Mutating a nanobody against a Limnobacter peptidase M23 domain-containing protein

The target is a peptidase M23 domain-containing protein from Limnobacter, or possibly one domain of it.

Target sequence: MDFNIEANSHVYSPVFGKVVRIAAPYKSDDRFKGLVIEGLGRYEGYQIKLFYVDPHKEIVGRTVKQGETIGTAQDLTIKYPSITNHVHFEITLNGEQIDPSRFLQEEALCKN

Starting nanobody, numbered sequentially along the chain: QVQLVETGGGLVQAGGSLRLSCATSGFIFDFFAMGWYRQAPGKERELVASINADGDTNYADSVKGRFTISRDNAKNTISLEMNSLKPDDTAVYYCNIIPFVGNRPKNWGQGTQVTVSS

Computed backbone of the complex, before any changes:
């Protein structure tokens, strides 16, 4: 699921969790990054994957609170000049994909 | 369908108190961080208080020590206790989620008017 966002805007952790790795959306294009967060506490069993985020330095291995900044949105227009810029979001619970419609408030989106 | 219903606003003299309430439905309330926003005439809507699902709070400098946000996950509600109110607190107050991507939410309630007279 994609959330529209301006490049260089702050991105915040959706959950209390641990950042377990840097994610790579493309095999052959290393300009684009993301991160994977494993939920802790009330979020136990959740995994969050975000693409098109520049992570904060040295964030892998850190525990982050819900709402803590984790990086900034990347500029997809360097690869897709006409694209609406966004962050890609995936969520699983106990290894199973969850319907991200619970986050659709941003996706149902712009009245325009 | 996401619904947000703000209540508890009114007219109050400076130094007075009000308690706002927000009833929510149509989303997994206890997954999200929640906040109170306000919008004064001619100004942008601003976040004044937030509370995450674990109960950690944050406040704008202009309201620290005077406003208290709280949440009730069993009732899917958040509240804002406002003390020592000032004329500068006059605004329409709104509740919403705190989005994780830096954008403001797109679904808003009607808000509740708070008017503080001198």

All structures and binding outcomes described here come from a predictive model, and none has been measured.

The first design combines F100L and N103Q in CDR3 and is predicted to bind much more weakly than its parent, the starting nanobody. In the parent, Phe100 lies against the target's Phe3, Tyr12, Pro14 and Phe89 and makes a backbone hydrogen bond with Tyr12, while Asn103 hydrogen-bonds to the backbone of the target's Asn4. The mutant cannot be placed reliably. A smaller hydrophobe or a longer amide could each disturb this loop, and neither is kept.

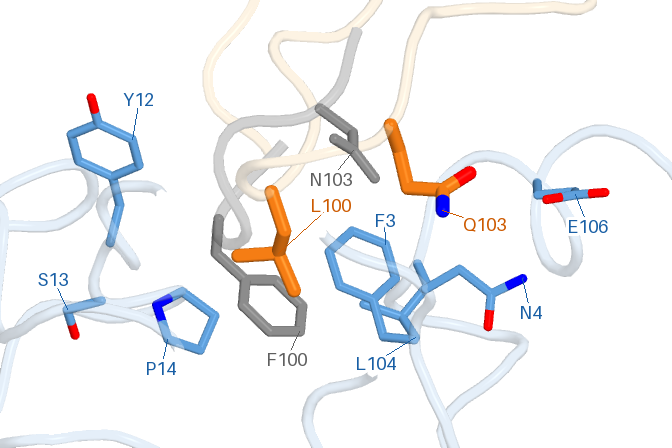
F100L and N103Q near the target's Phe3, Asn4, Tyr12 and Pro14, with old side chains gray, new ones orange and target residues blue. The close-ups each come from a single predicted structure, whose polar contacts are dashed; the description keeps to bonds found in a majority of the models.

The pair I28F and D30W, in CDR1, is predicted to be helpful. Ile28 has no consistent partner, whereas Phe28 meets the ring of the target's Phe103. Asp30 only grazes the target's Arg42 and Tyr43, and Trp30 brushes these and Tyr46. Larger aromatic side chains plausibly suit this aromatic surface, although the credit cannot be divided here. Both mutations pass into the new parent.

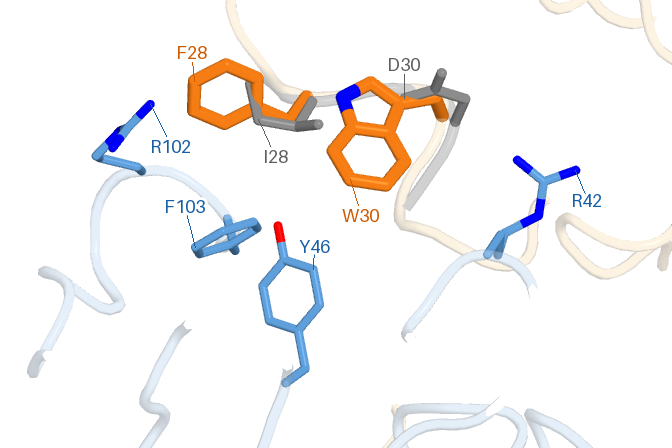
I28F and D30W with the target's Arg42, Tyr46, Arg102 and Phe103.

A design with A53L in CDR2 and F100M in CDR3 is far less likely to bind, by the model. The parent's Ala53 rests against the target's Arg42, and its backbone hydrogen-bonds to Arg42 and Gln66. No dependable complex emerges for the mutant. Leucine may crowd that close approach, or flexible methionine may be a poor substitute for the Phe100 ring. The parent is unchanged.

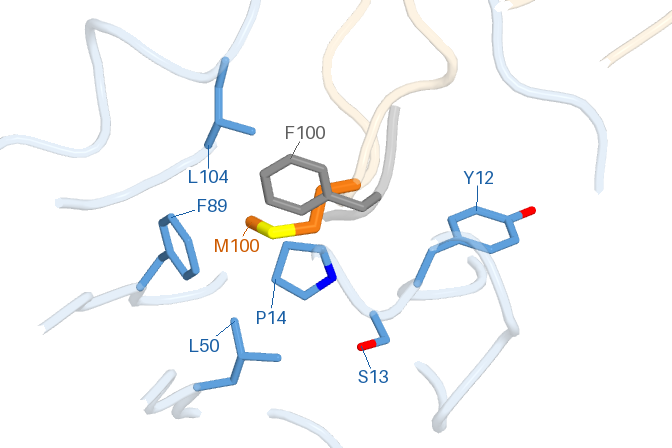
F100M among the target's Tyr12, Pro14, Leu50 and Phe89.

With A53G alone, the nanobody is predicted to bind more tightly. Gly53 gives up the methyl group's contact with the target's Arg42 but preserves the backbone hydrogen bonds to Arg42 and Gln66. The binder's Trp30 now settles against the target's Tyr43, while its Asp54 loses a salt bridge to Arg42. Position 53 seems to work through its backbone, and removing the side chain may let the neighboring loops fit better. The mutation is carried forward.

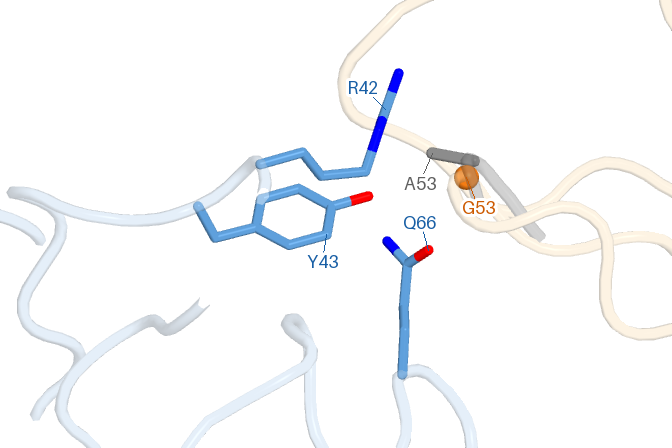
A53G beside the target's Arg42, Tyr43 and Gln66.

F100L, now on its own, is predicted to be harmless, with no clear gain. Leu100 still reaches the target's Phe3, Pro14 and Phe89, and the backbone hydrogen bond with the target's Tyr12 passes to the binder's Val101. Val101 also exchanges the target's Val87 for Leu50. The loop apparently adjusts to a smaller hydrophobe. This casts suspicion on N103Q in the first design, though that design had a different parent. Phe100 stays.

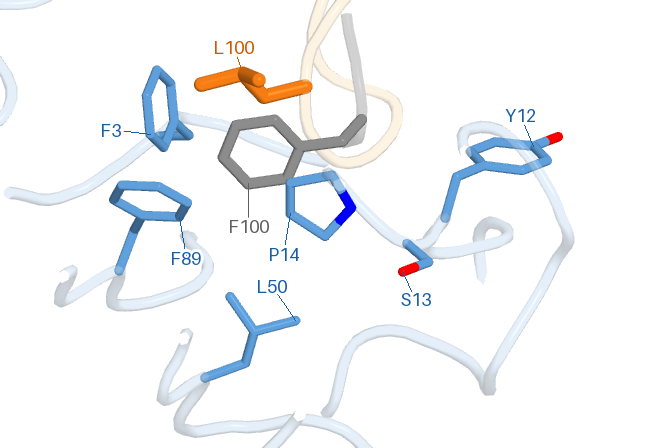
F100L with the target's Phe3, Tyr12, Pro14, Leu50 and Phe89.

Together, W30E and F31L in CDR1 are expected to hurt badly. The parent's Trp30 lies along the target's Arg42 and Tyr43. Its Phe31 nestles among the target's Val15, Tyr43, Tyr46, Ile91 and Phe103, with backbone hydrogen bonds to Tyr43 and Gln66. Without these two rings, the model finds no convincing arrangement. Much nonpolar surface is removed at once, so neither mutation can yet be singled out, and both are discarded.

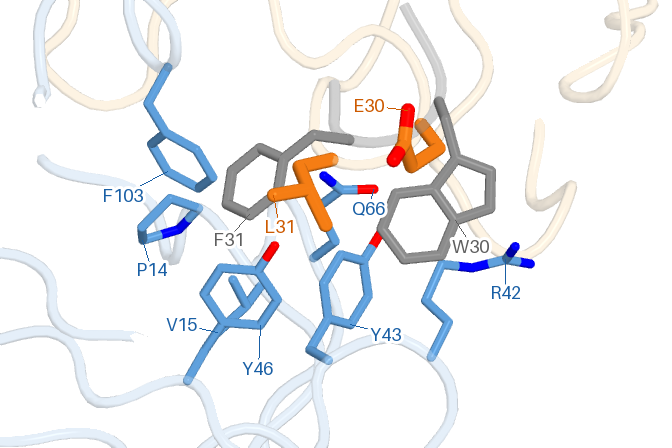
W30E and F31L near the target's Val15, Arg42, Tyr43, Tyr46 and Phe103.

The F28W design is predicted to bind about as tightly as the parent. In this parent, Phe28 makes a backbone hydrogen bond with the target's Phe103, whereas Trp28 lays its side chain against Phe103 and Tyr46. The binder's Trp30 also gains Tyr46, but its Phe31 trades Tyr46 for the target's Pro14. The larger ring seems to redistribute contacts without improving the fit, and Phe28 is retained.

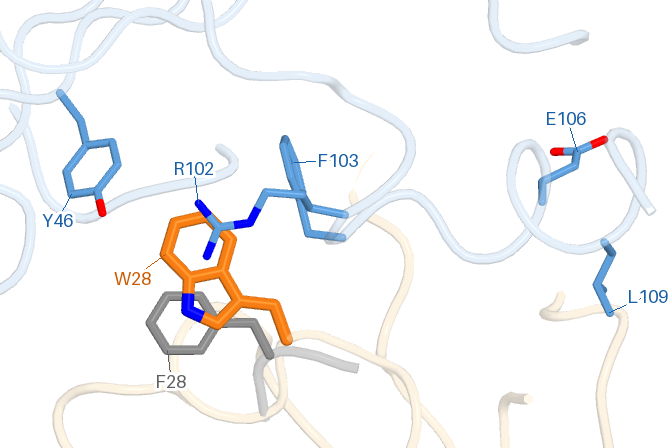
F28W next to the target's Tyr46, Arg102, Phe103 and Leu109.

F31L by itself makes the nanobody much less likely to bind, by the model. Phe31 occupies the hydrophobic pocket lined by the target's Val15, Tyr43, Tyr46, Ile91 and Phe103, and with leucine there the complex is no longer well defined. Leucine is nonpolar too, but it probably lacks the reach and flat face to fill this aromatic site. This mutation alone could account for the result of the W30E and F31L pair. It is dropped.

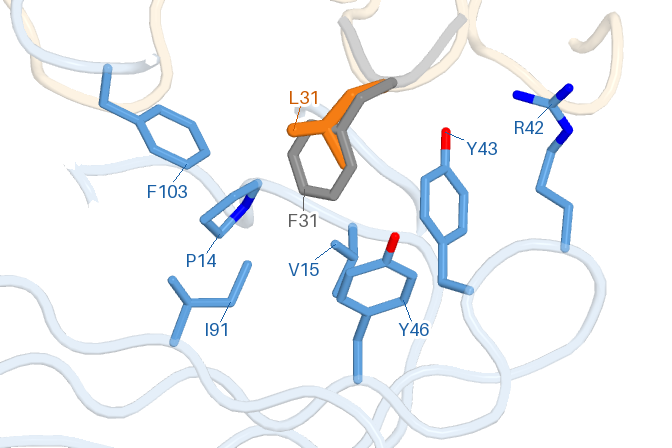
F31L among the target's Val15, Tyr43, Tyr46, Ile91 and Phe103.

At the same position, F31W is predicted to be harmful, though less so than leucine. Trp31 keeps the backbone hydrogen bonds and most of the pocket, gaining the target's Pro14 but losing Ile91. The binder's Trp30 comes away from the target's Tyr43, while its Asp56 picks up the target's Lys65. An aromatic ring appears to preserve the binding mode, but the indole may be too broad to seat as phenylalanine does. The parent keeps Phe31.

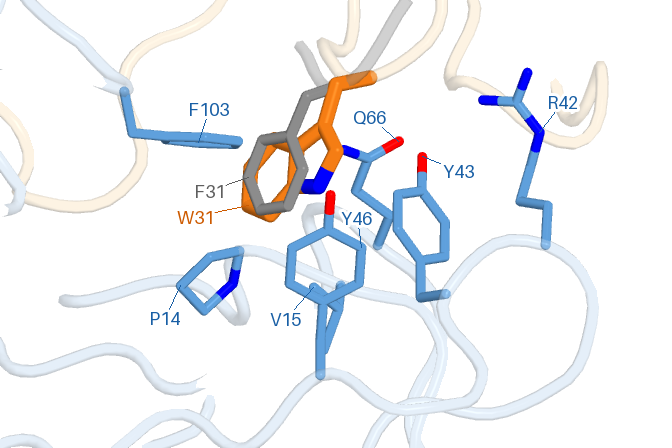
F31W with the target's Pro14, Val15, Tyr43, Tyr46 and Phe103.

The CDR1 mutation A33L gives a design predicted to bind more weakly. Ala33 makes only glancing contact with the target's Gln66, and Leu33 does little more, skimming Gln66 and Gly67. The added bulk finds no hydrophobic partner, but the contacts do not explain the loss. Ala33 remains.

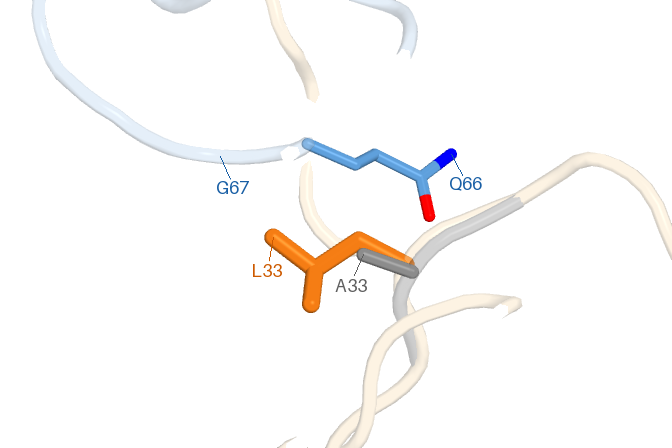
A33L near the target's Gln66 and Gly67.

G53W is expected to hurt severely. The parent's Gly53 brings the CDR2 backbone close enough to hydrogen-bond with the target's Arg42 and Gln66, and with tryptophan the model cannot settle on a complex. Lack of room is the likely reason, consistent with glycine being favored over alanine and with the result for the design containing Leu53. Glycine is kept.

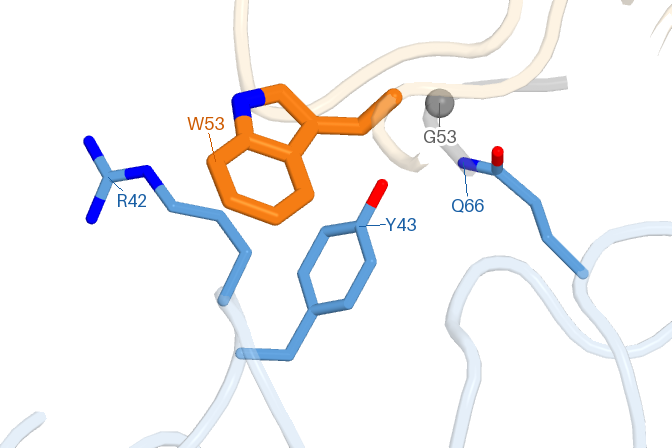
G53W beside the target's Arg42, Tyr43 and Gln66.

W30D, which restores the starting residue, is predicted to bind far more weakly than the parent. Asp30 preserves the backbone hydrogen bond to the target's Arg42 but loses the indole's contacts with Arg42 and Tyr43, and it forms no salt bridge in return. New contacts from the binder's Phe31 to the target's Pro14, and from its Asp54 to Arg42, do not compensate. This single mutation shows that Trp30 matters in the present parent, probably by covering the arginine and tyrosine with a broad ring, so it stays.

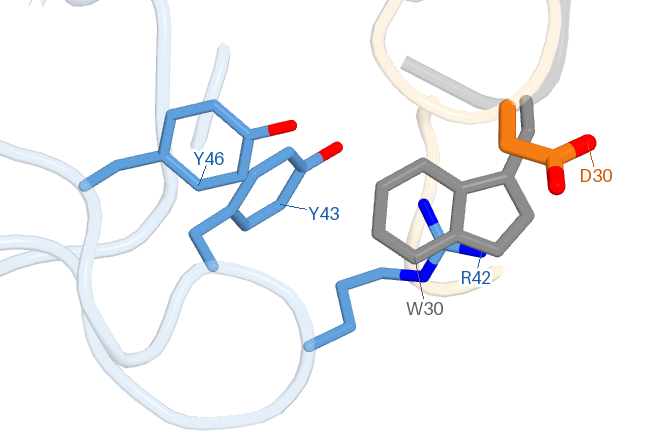
W30D with the target's Arg42, Tyr43 and Tyr46.

N103G, in CDR3, is expected to help. Asn103 hydrogen-bonds to the backbone of the target's Asn4, whereas Gly103 only skirts Asn4 and Ile5. Around it, the binder's Phe100 leaves the target's Tyr12 and meets the target's Phe103, and Val101 takes over the backbone hydrogen bond to Tyr12. In CDR2, Asp54 gains contact with the target's Arg42. Glycine's flexibility may let CDR3 seat its hydrophobic residues better, outweighing the lost hydrogen bond. This design becomes the parent.

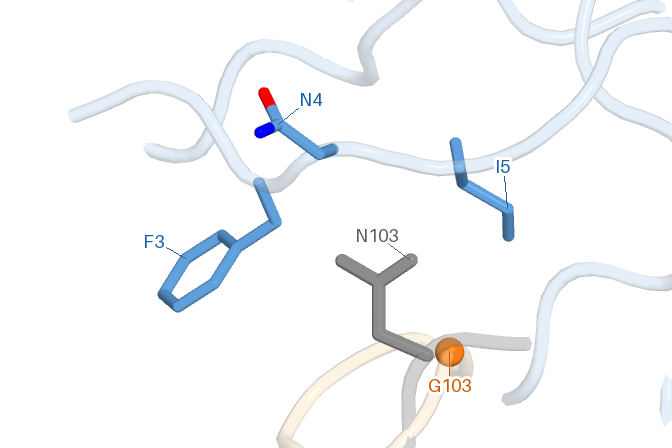
N103G near the target's Phe3, Asn4 and Ile5.

Combining I97E and V101P in CDR3 is predicted to be very harmful. The parent's Ile97 lightly touches the target's Leu104. Its Val101 sits among the target's Phe3, Val11, Leu50, Val87 and Phe89 and shares a backbone hydrogen bond with Tyr12. The mutant has no reliable placement. Proline lacks an amide hydrogen and restricts the backbone, while glutamate puts a charge near a nonpolar residue. Either could be responsible, and neither is adopted.

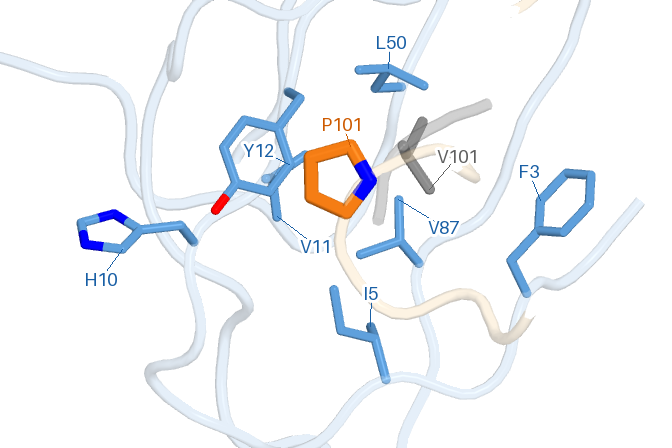
V101P, with the variant overlaid on the parent's pose, among the target's Phe3, Val11, Tyr12, Leu50 and Val87.

The F31I design is much less likely to bind, by the model. With isoleucine replacing the ring that sits between the target's Tyr43, Tyr46 and Phe103, the nanobody again lacks a well-defined position. Isoleucine and leucine thus behave alike, which suggests that this pocket needs an aromatic shape as well as hydrophobicity. The parent stands.

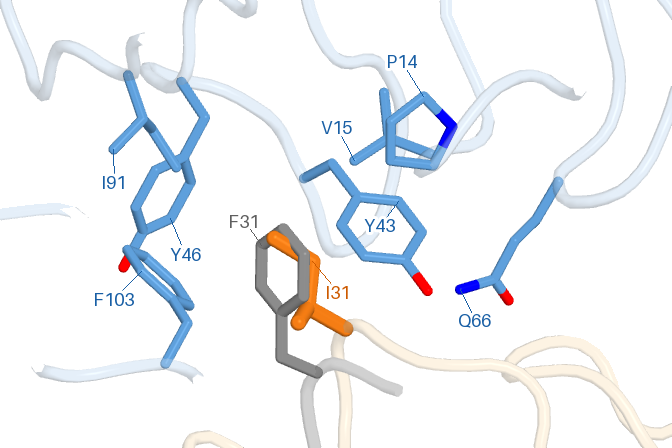
F31I with the target's Val15, Tyr43, Tyr46, Ile91 and Phe103.

A design carrying D56E in CDR2 and G102P in CDR3 is predicted to bind much more weakly. Asp56 already touches the target's Lys65, and the longer Glu56 adds a salt bridge to it. Gly102 grazes the target's Ile5 and Tyr12, while Pro102 presses against Ile5, Ser9 and His10. However, the binder's Asn52 loses its hydrogen bond to the target's Gln66, and Asp54 and Phe100 lose contact with the target's Arg42 and Phe103, respectively. The local gains may come at the expense of the overall fit, but the cause cannot be assigned to one mutation. Both are set aside.

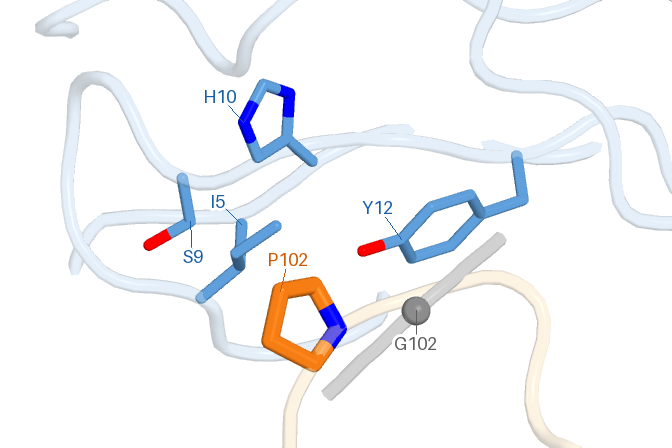
G102P next to the target's Ile5, Ser9, His10 and Tyr12.

G26S, in CDR1, is expected to hurt greatly. The backbone of Gly26 hydrogen-bonds to the target's Glu107, but Ser26 makes no lasting contact, and the nanobody shifts on the target. The binder's Val2 and Phe27 leave the target's Leu104, Phe28 loses its backbone hydrogen bond with the target's Phe103, and the binder's Arg71 approaches the like-charged Arg42 of the target. Glycine may permit a backbone conformation that serine disfavors, and the parent retains it.

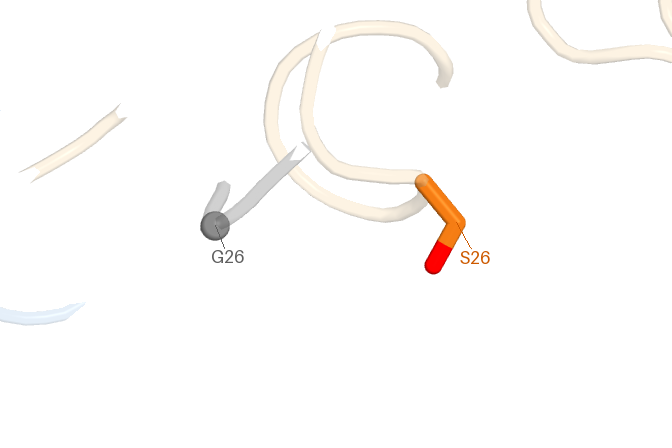
G26S, with the parent overlaid on the new pose and no target residue close enough to be drawn.

The best design overall carries I28F, D30W, A53G and N103G. It is predicted to bind much more tightly than the starting nanobody, with a confidently modelled interface.

Final sequence: QVQLVETGGGLVQAGGSLRLSCATSGFFFWFFAMGWYRQAPGKERELVASINGDGDTNYADSVKGRFTISRDNAKNTISLEMNSLKPDDTAVYYCNIIPFVGGRPKNWGQGTQVTVSS

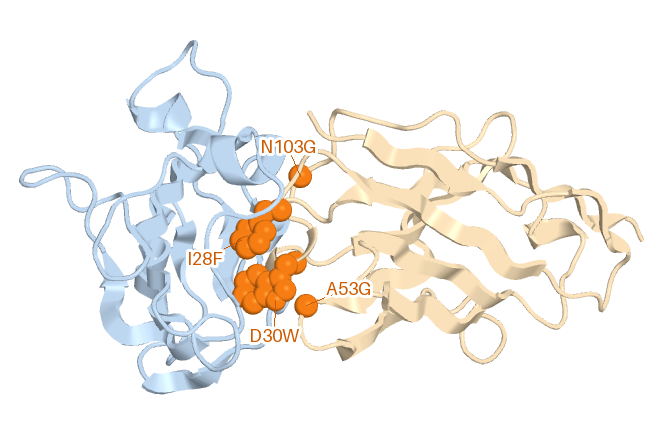
The final complex, with the target pale blue, the binder pale orange and the side chains that differ from the start shown as orange spheres.

The predictions favor a binder that presents aromatic side chains from CDR1. Phenylalanine at position 31 best suits the pocket formed by the target's Val15, Tyr43, Tyr46, Ile91 and Phe103. Tryptophan at 30 covers the target's Arg42 and Tyr43, and either phenylalanine or tryptophan serves at 28, beside the target's Phe103. CDR3 supplies a second hydrophobic anchor around the target's Phe3, Pro14 and Phe89, using phenylalanine or leucine at 100 and valine at 101, with a backbone hydrogen bond to the target's Tyr12.

Around these anchors, the model prefers small residues: glycine at 26 and 53, where the backbone hydrogen-bonds to the target, glycine at 103, and alanine at 33. It disfavors aliphatic or oversized side chains at 31, aspartate at 30, bulk at 33 or 53, and serine at 26. Proline at 101 or 102 also calls for caution, although each was tried only alongside another mutation. On this target, the predictions reward well-fitted nonpolar side chains and a close backbone approach more than any single salt bridge or side-chain hydrogen bond.